Mutating a minibinder against a Bacteroidota oxidoreductase

An arginine on a loop of the target, touched by several binder side chains at once, is the landmark of this site. The target is an NAD(P)H-dependent oxidoreductase from Bacteroidota, and the binder has 67 residues. All structures and binding changes here are computed by a model, not measured.

Target sequence: MSGICIISATQRPLSKTLKIAENYEQLLKELNVECRIFSLEKLPENFLNTEMHGKRSPGFQEIIDSEIAAFEKFIIVSPEYNGSFPGVFKVFLDALSPRYWTDKKAALAGVSDGRAGNLRGMEHLTNILNYLKVNVYHNKIPISMVSKLLDENGKLNSPETIELLRKQLDGFLKF

Starting binder: QSIFDLSDEDLDELTLEELPLLFEMMYNAYVDDAEDEDEDEESELGRRILRLMRRIRRTYMRRRRRQ

Folding the sequences together gives this model.
Amino acid sequence: MSGICIISATQRPLSKTLKIAENYEQLLKELNVECRIFSLEKLPENFLNTEMHGKRSPGFQEIIDSEIAAFEKFIIVSPEYNGSFPGVFKVFLDALSPRYWTDKKAALAGVSDGRAGNLRGMEHLTNILNYLKVNVYHNKIPISMVSKLLDENGKLNSPETIELLRKQLDGFLKF
Amino acid sequence: QSIFDLSDEDLDELTLEELPLLFEMMYNAYVDDAEDEDEDEESELGRRILRLMRRIRRTYMRRRRRQ
């Protein structure tokens, strides 16, 4: 039943990360797979102070229920911030009980304007997700030089990159 | 342009920790590509992955000696 939740792991508006998440969404639609994008832009302002220390707000609980609890498979698209993934995503993970993640499955894509494709950040995430008992798919895609890979409409203009993502999805759907 | 269009200079600018990570990620992508192909035929994507892996290995070995 559950489709795939595609997490765009940044709060930056109009991010290249979100554009990559939208390309994943399109590929999944072509495969007739239900999916939904969860952008961290949707997180309440100042949620670190309000959600980390006990009573959860109804609005934040609704986000957890609709974006995390409802899905068994996730694609996490993360930009490279200082050689890792963005701190806001770690705060989000810390605000949730580990039970929301147990036995879920995730595939990773790293995004950078530079050459590294968030290689380190994907490994940092893998370690954290493994602790939370998430099963992380082995095929992790580094997307380097992302600004050169997207056309004016935010679509990938690299057949090789599209094929890499498609092959990752083919395997992940069976995972 | 894609990860396959990284120049040798680009590879040389990756760290000695990042080069093995990229190699492993390319290996895992190669495995997924090979599972979708006939045993007798190597895809163009597979060939490009293997070529990149060789370049990464070469860069790593050369730089490790300078360390």
């Amino acid at each position: 039943m559950s489709g795939i939740c595609i997490i765009s792991a940044t709060q930056r508006p109009l991010s290249k990360t979100l554009k990559i998440a939208e390309n994943y969404e399109q590929l999944l639609k072509e495969l007739n797979v239900e999916c939904r994008i969860f952008s961290l832009e949707k997180l309440p302002e100042n949620f670190l102070n309000t959600e980390m220390h006990g009573k959860r707000s109804p609005g934040f609980q609704e986000i957890i229920d609709s974006e995390i609890a409802a899905f068994e498979k996730f694609i996490i698209v993360s930009p490279e911030y200082n050689g890792s993934f963005p701190g806001v995503f770690k705060v989000f993970l810390d605000a949730l009980s580990p039970r929301y993640w147990t036995d879920k499955k995730a595939a990773l894509a790293g995004v950078s304007d530079g050459r590294a494709g968030n290689l380190r950040g994907m490994e940092h995430l893998t370690n954290i997700l493994n602790y939370l008992k998430v099963n992380v798919y082995h095929n992790k895609i580094p997307i380097s030089m992302v600004s050169k890979l997207l056309d004016e409409n935010g679509k990938l203009n690299s057949p090789e990159t599209i094929e890499l993502l498609r092959k990752q999805l083919d395997g992940f759907l069976k995972f | 342009q894609s990860i396959f269009d990284l120049s040798d200079e680009d590879l040389d600018e990756l760290t000695l920790e990042e080069l093995p990570l990229l190699f492993e990620m390319m290996y895992n992508a190669y495995v997924d590509d090979a599972e979708d192909e006939d045993e007798d035929e190597e895809s163009e994507l597979g060939r490009r992955i293997l070529r990149l892996m060789r370049r990464i290995r070469r860069t790593y070995m050369r730089r490790r000696r300078r360390q």

Each step mutates the template, meaning the best design so far. Mutations are always in the binder, and the residues it contacts are the target's.

1. N28, in the binder's second helix, rests against the target's H138 and hydrogen-bonds to its backbone. Does N28Y help or hurt? Prediction: Neither, and the template stays. Tyrosine still lies against H138 but gives up the hydrogen bond. Its broader surface may make up the difference.

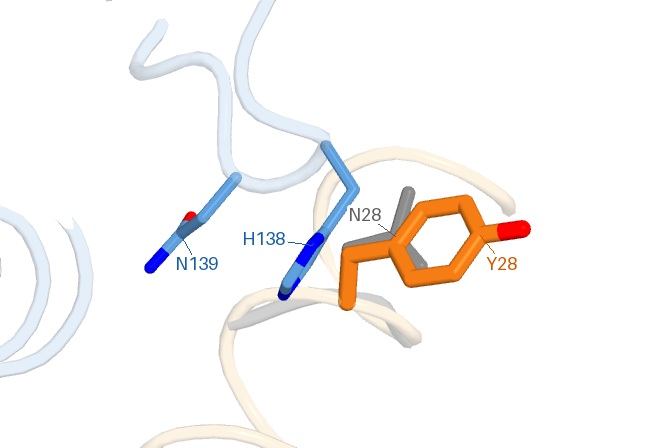
N28Y near H138 and N139, with the old side chain gray, the new one orange and target residues blue. Here and below, any dashes link polar atoms that lie close in one sampled model; a bond that most other predictions lack is treated as absent in the text.

2. E18 lies against L119 and R120, forming a salt bridge with the latter, while A29 only grazes N139 and L164. Is the E18R, A29P variant a downgrade? Prediction: Yes, a steep one. The model cannot place the binder reliably. Arginine would face R120 with the same charge, and proline could disrupt the second helix, so either may be responsible.

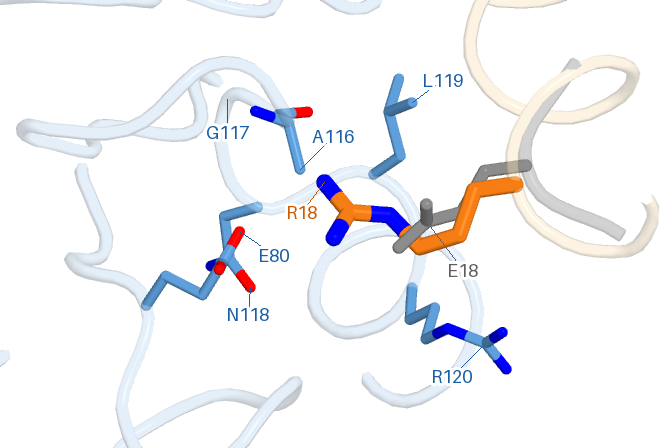
E18R, overlaid on the template's pose, with A116, L119 and R120.

3. L6, in the binder's opening loop, nestles against R115, the landmark arginine, and M145. Is there any binding penalty from L6R? Prediction: Yes, a penalty. The new arginine merely brushes S144, and farther away D33 loses its salt bridge to K167. A positive side chain probably sits poorly beside R115 and cannot replace leucine's hydrophobic contact.

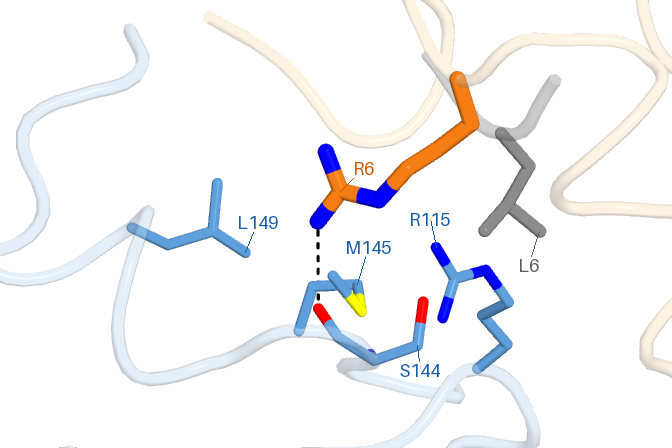
L6R with R115, S144, M145 and L149.

4. D10, in the first helix, forms a salt bridge with R115. Does D10F help or hurt? Prediction: It hurts. Phenylalanine settles against R115 and M145, but that contact apparently does not repay the lost charge pairing.

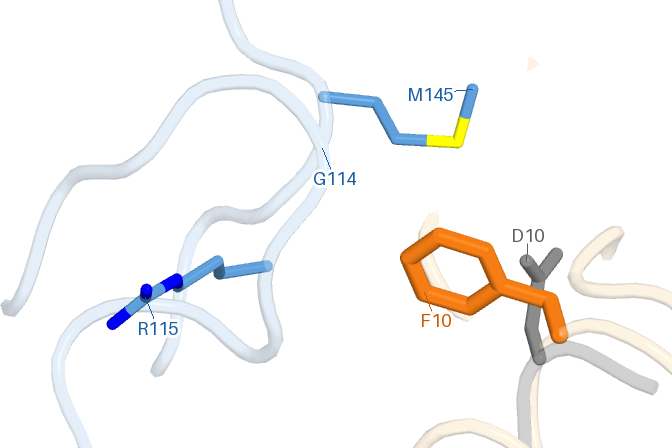
D10F with G114, R115 and M145.

5. E17 pairs with R120, M25 reaches L119, M122, K140 and P142, V31 has no lasting contact, and L45 meets E163 and L164. Should E17D, M25L, V31G and L45R together be considered a downgrade? Prediction: Yes, a large one. D17 keeps the salt bridge, while L25 retains only K140 and P142. R45 pairs with E163 but approaches the positive K167. That repulsion, or a helix loosened by glycine, could contribute, though no single cause is isolated.

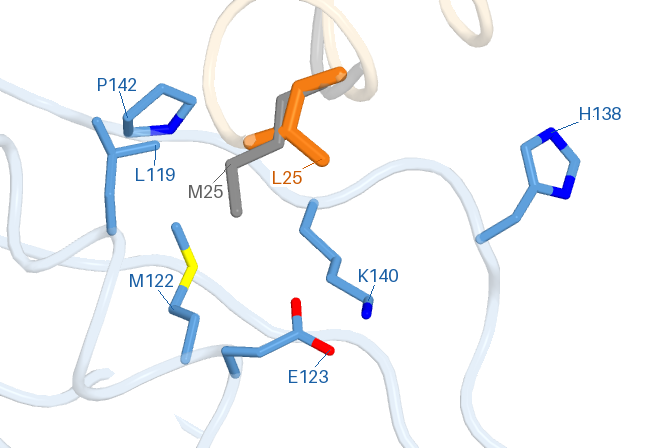
M25L with L119, M122, K140 and P142.

6. In the template, L6 still sits against R115 and M145. Does L6Y carry a binding penalty? Prediction: None; it is a bonus, and L6Y enters the template. Tyrosine keeps the contact with R115 and hydrogen-bonds to S144. Nearby, I3 now meets T161 and L164, with a backbone hydrogen bond to T161. An uncharged ring with a polar tip seems to suit this partly polar patch better than leucine or arginine.

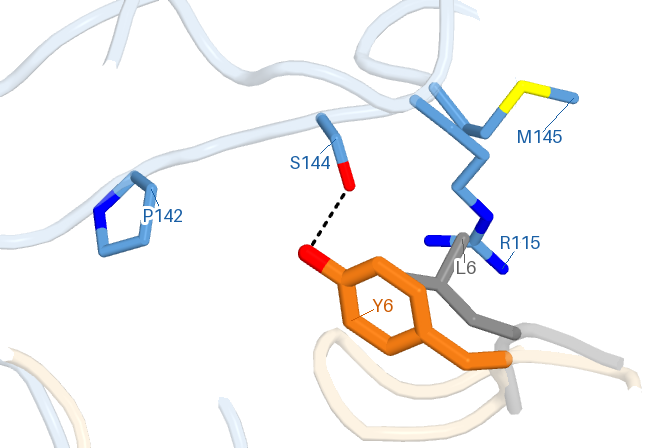
L6Y with R115, S144 and M145.

7. E17 now only skims R120, E18 pairs with R120 and touches L119, D36 pairs with K167 close to D170, and L45 touches E163. Do E17P, E18R, D36E and L45I help or hurt? Prediction: They hurt badly, and no dependable binding arrangement emerges. As in step 2, the charge facing R120 is reversed, which makes E18R a suspect, although it again has company.

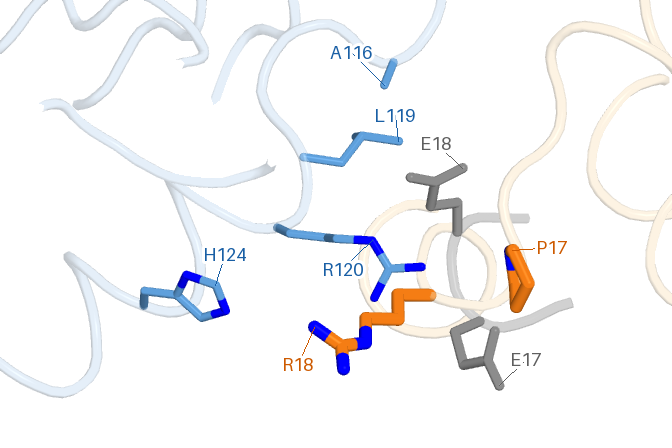
E18R and E17P, overlaid on the template's pose, with L119, R120 and H124.

8. In the second helix, L22 touches L119, and M25 stretches across L119, M122, E123, K140 and P142. Is the L22F, M25A variant a downgrade? Prediction: No, an upgrade, and both mutations are kept. F22 spans L119 and P142, while A25 touches only P142. Y6 also gains M145 and a hydrogen bond to the R115 backbone. The smaller alanine may make room for the ring on this hydrophobic patch, but neither mutation is tested alone.

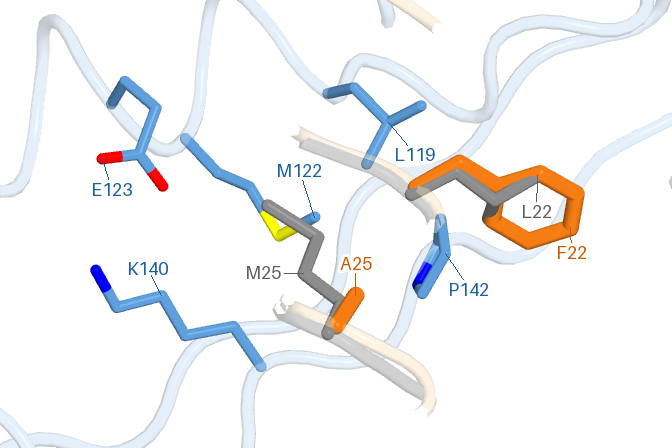
L22F and M25A with L119, M122 and P142.

9. E13 leans on R115, and E18 holds its salt bridge to R120. Is there a binding penalty from E13Y with E18S? Prediction: Yes, a heavy one. The binder's position becomes uncertain. Each mutation removes a negative charge beside a target arginine, and serine is probably too short to reach R120 as glutamate does.

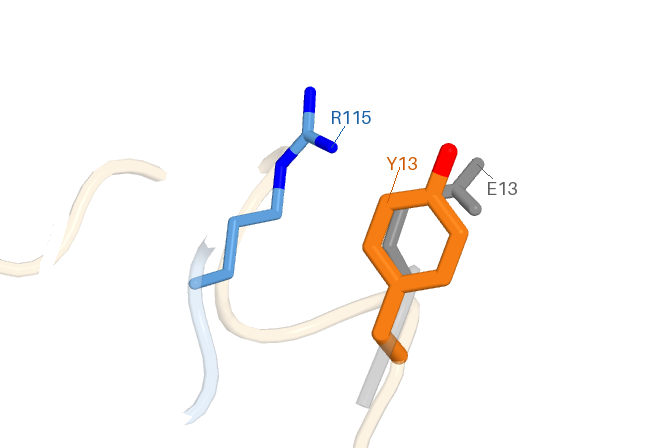
E13Y, overlaid on the template's pose, with R115.

10. S2 touches and hydrogen-bonds to E160, and E18 pairs with R120. Do S2F and E18M help or hurt? Prediction: They hurt severely, leaving no trustworthy model of the complex. Phenylalanine lacks serine's hydroxyl, and methionine has roughly glutamate's length without its charge. Either lost polar interaction could explain the result.

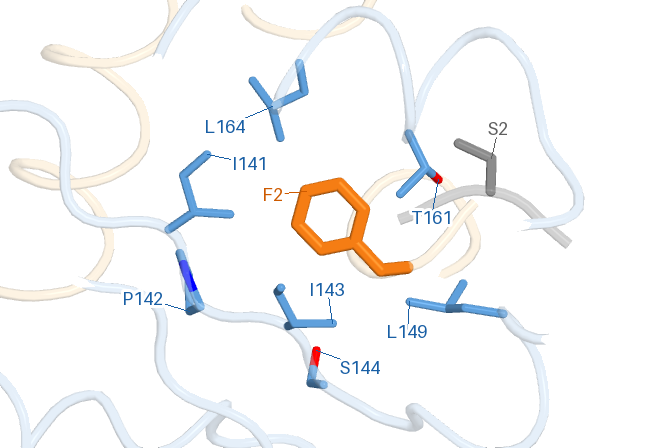
S2F, overlaid on the template's pose, with I143, L149, T161 and L164.

11. S2 hydrogen-bonds to E160, and I3 tucks among I143, L149, T161 and L164. L14 rests on R115 and A116, and N28 bonds to the H138 backbone. Would S2A, I3L, L14Y and N28D amount to a downgrade? Prediction: Yes, a major one. A2 loses its hold, L3 keeps only L164, and D28 drops the hydrogen bond. Y14 adds L119 and a bond to the R115 backbone, but Y6 comes away from R115. A loosened opening loop is a plausible cause, though the blame cannot be divided.

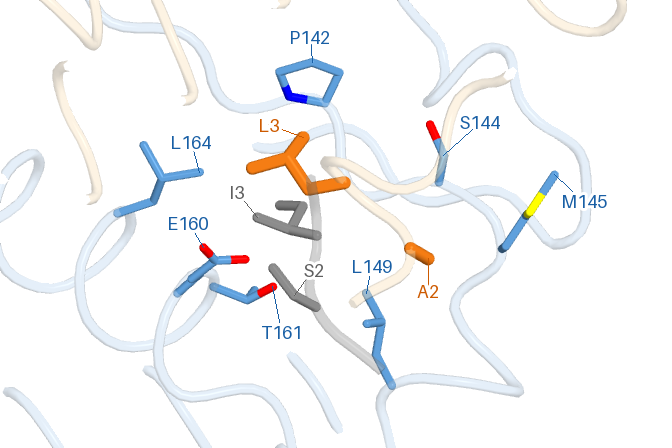
I3L and S2A with L149, E160, T161 and L164.

12. F4 lies on E160 and L164, and L21 on L119, R120 and E123. N28 bonds to H138, and L45 touches E163. Is there any binding penalty from F4W, L21M, N28R and L45K? Prediction: Yes, a large one. The model offers no reliable placement, so there are no new contacts to explain it. Added bulk or positive charge may be at fault.

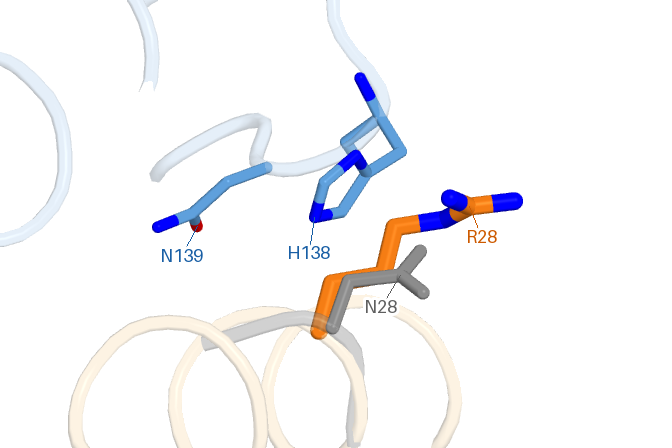
N28R, overlaid on the template's pose, with H138 and N139.

13. Y6 touches R115 and M145 and hydrogen-bonds to S144 and the R115 backbone. E13 meets R115, E18 pairs with R120, and A29 grazes N139 and L164. Do Y6F, E13F, E18S and A29V help or hurt? Prediction: They hurt greatly, and the binder finds no convincing position. The set removes tyrosine's hydroxyl along with acids facing both arginines, and any of these losses could matter.

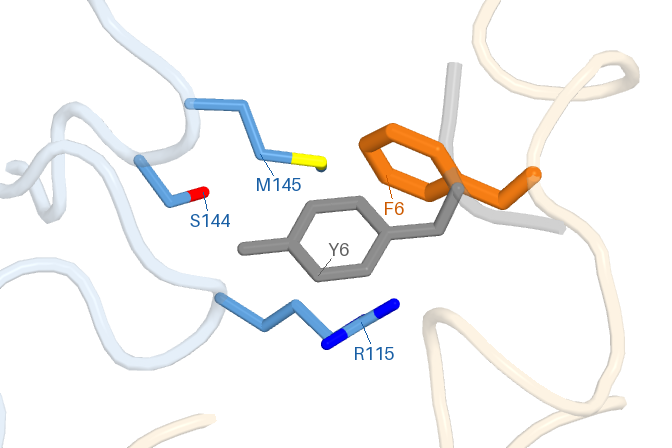
Y6F, overlaid on the template's pose, with R115, S144 and M145.

14. L14, in the loop after the first helix, lies against R115 and A116. Should L14H be considered a downgrade? Prediction: Yes, a sharp one. Histidine touches R115 and hydrogen-bonds to its backbone but leaves A116. Farther off, Q1 loses K148 and S2 loses E160. Tyrosine makes the same backbone bond in step 11, also alongside losses in the opening loop, suggesting that a polar ring here seats the binder less well than leucine.

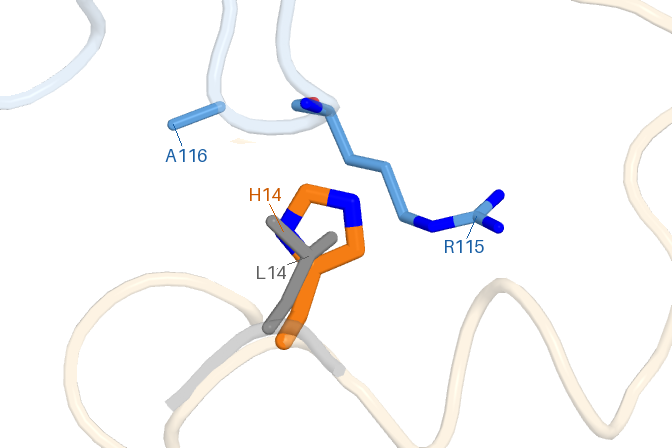
L14H with R115 and A116.

15. F4 lies on E160 and L164, D36 pairs with K167 near the negative D170, and D40 and E42 make no lasting contact. Is there a binding penalty from F4L, D36S, D40G and E42V? Prediction: None; it is a bonus, and all four join the template. L4 keeps the same partners, S36 hydrogen-bonds to K167, and G40 and V42 stay clear of the target. Q1 gains L149 and a backbone hydrogen bond to N157, although D5 now approaches the similarly charged E160. Relieving the repulsion from D170 may help, but the credit belongs to the set.

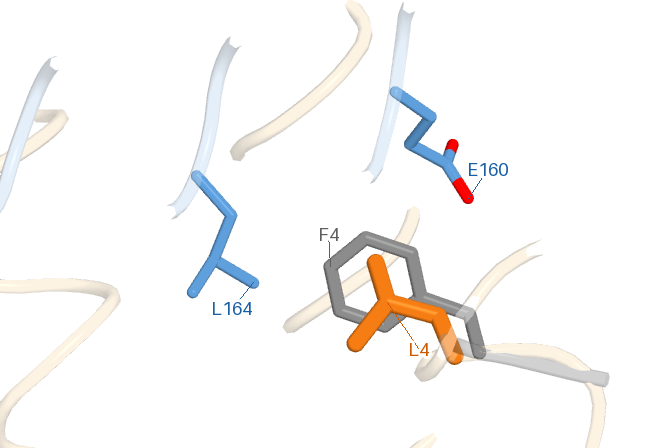
F4L with E160 and L164.

16. S2 bonds to E160, E13 forms a salt bridge with R115, T15 hydrogen-bonds to R120, and L21 touches L119, R120 and E123. Do S2Y, E13Q, T15W and L21M help or hurt? Prediction: They hurt a great deal. The binder shifts, none of the new side chains holds a stable contact, and Q1 and I3 lose their backbone hydrogen bonds. Removing several polar anchors together probably unseats it.

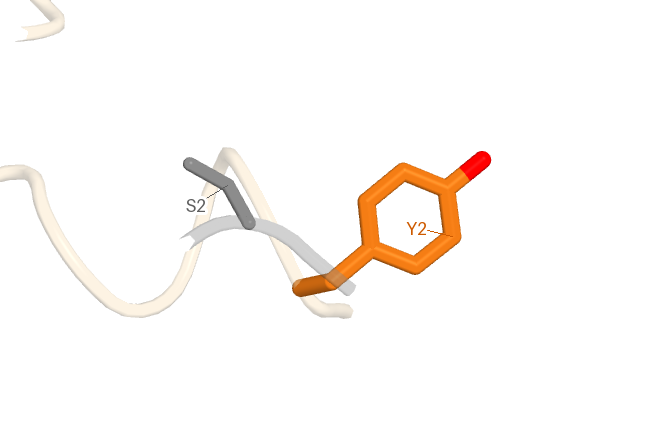
S2Y, with the earlier binder overlaid on the new pose and no target residue close enough to draw.

The best design is the template from step 15, carrying F4L, L6Y, L22F, M25A, D36S, D40G and E42V. It is predicted to bind far better than the starting design, with a confidently modelled interface.

Final binder: QSILDYSDEDLDELTLEELPLFFEAMYNAYVDDAESEDEGEVSELGRRILRLMRRIRRTYMRRRRRQ

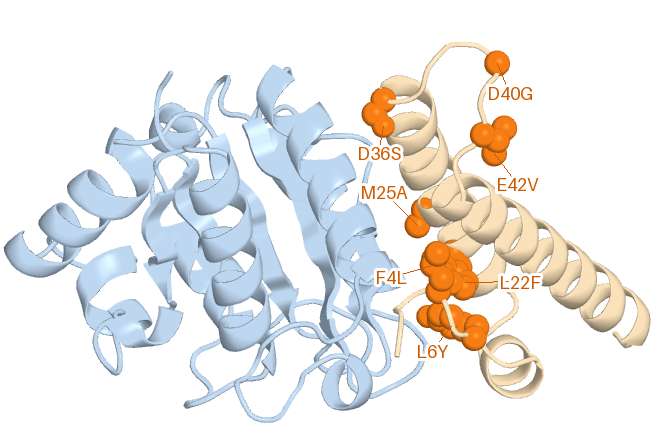
The whole final complex, with the target pale blue, the binder pale orange and side chains that differ from the start as orange spheres.

What does this target want from a binder? The predictions favor acidic and hydrophobic side chains around its arginines. At R115, that means the binder's D10, E13 and L14, plus a tyrosine at position 6 that also bonds to S144. At R120, it means E18, supported by T15 and E17. Every variant replacing E18 fares far worse in the model, though each carries other mutations too.

Elsewhere, the predictions favor F22 with a small A25 over the target's L119 and P142, and a snug opening loop, with S2 bonding to E160 and I3 and L4 against L164. The binder's D32 bonds to Y137, H138 and N139, while D33, S36 and E37 engage K167, and position 28 tolerates tyrosine. The changes to avoid, on these predictions, are positive charges facing the arginines, a ring replacing D10 or L14, and proline within the second helix, the last being inferred from a combined change.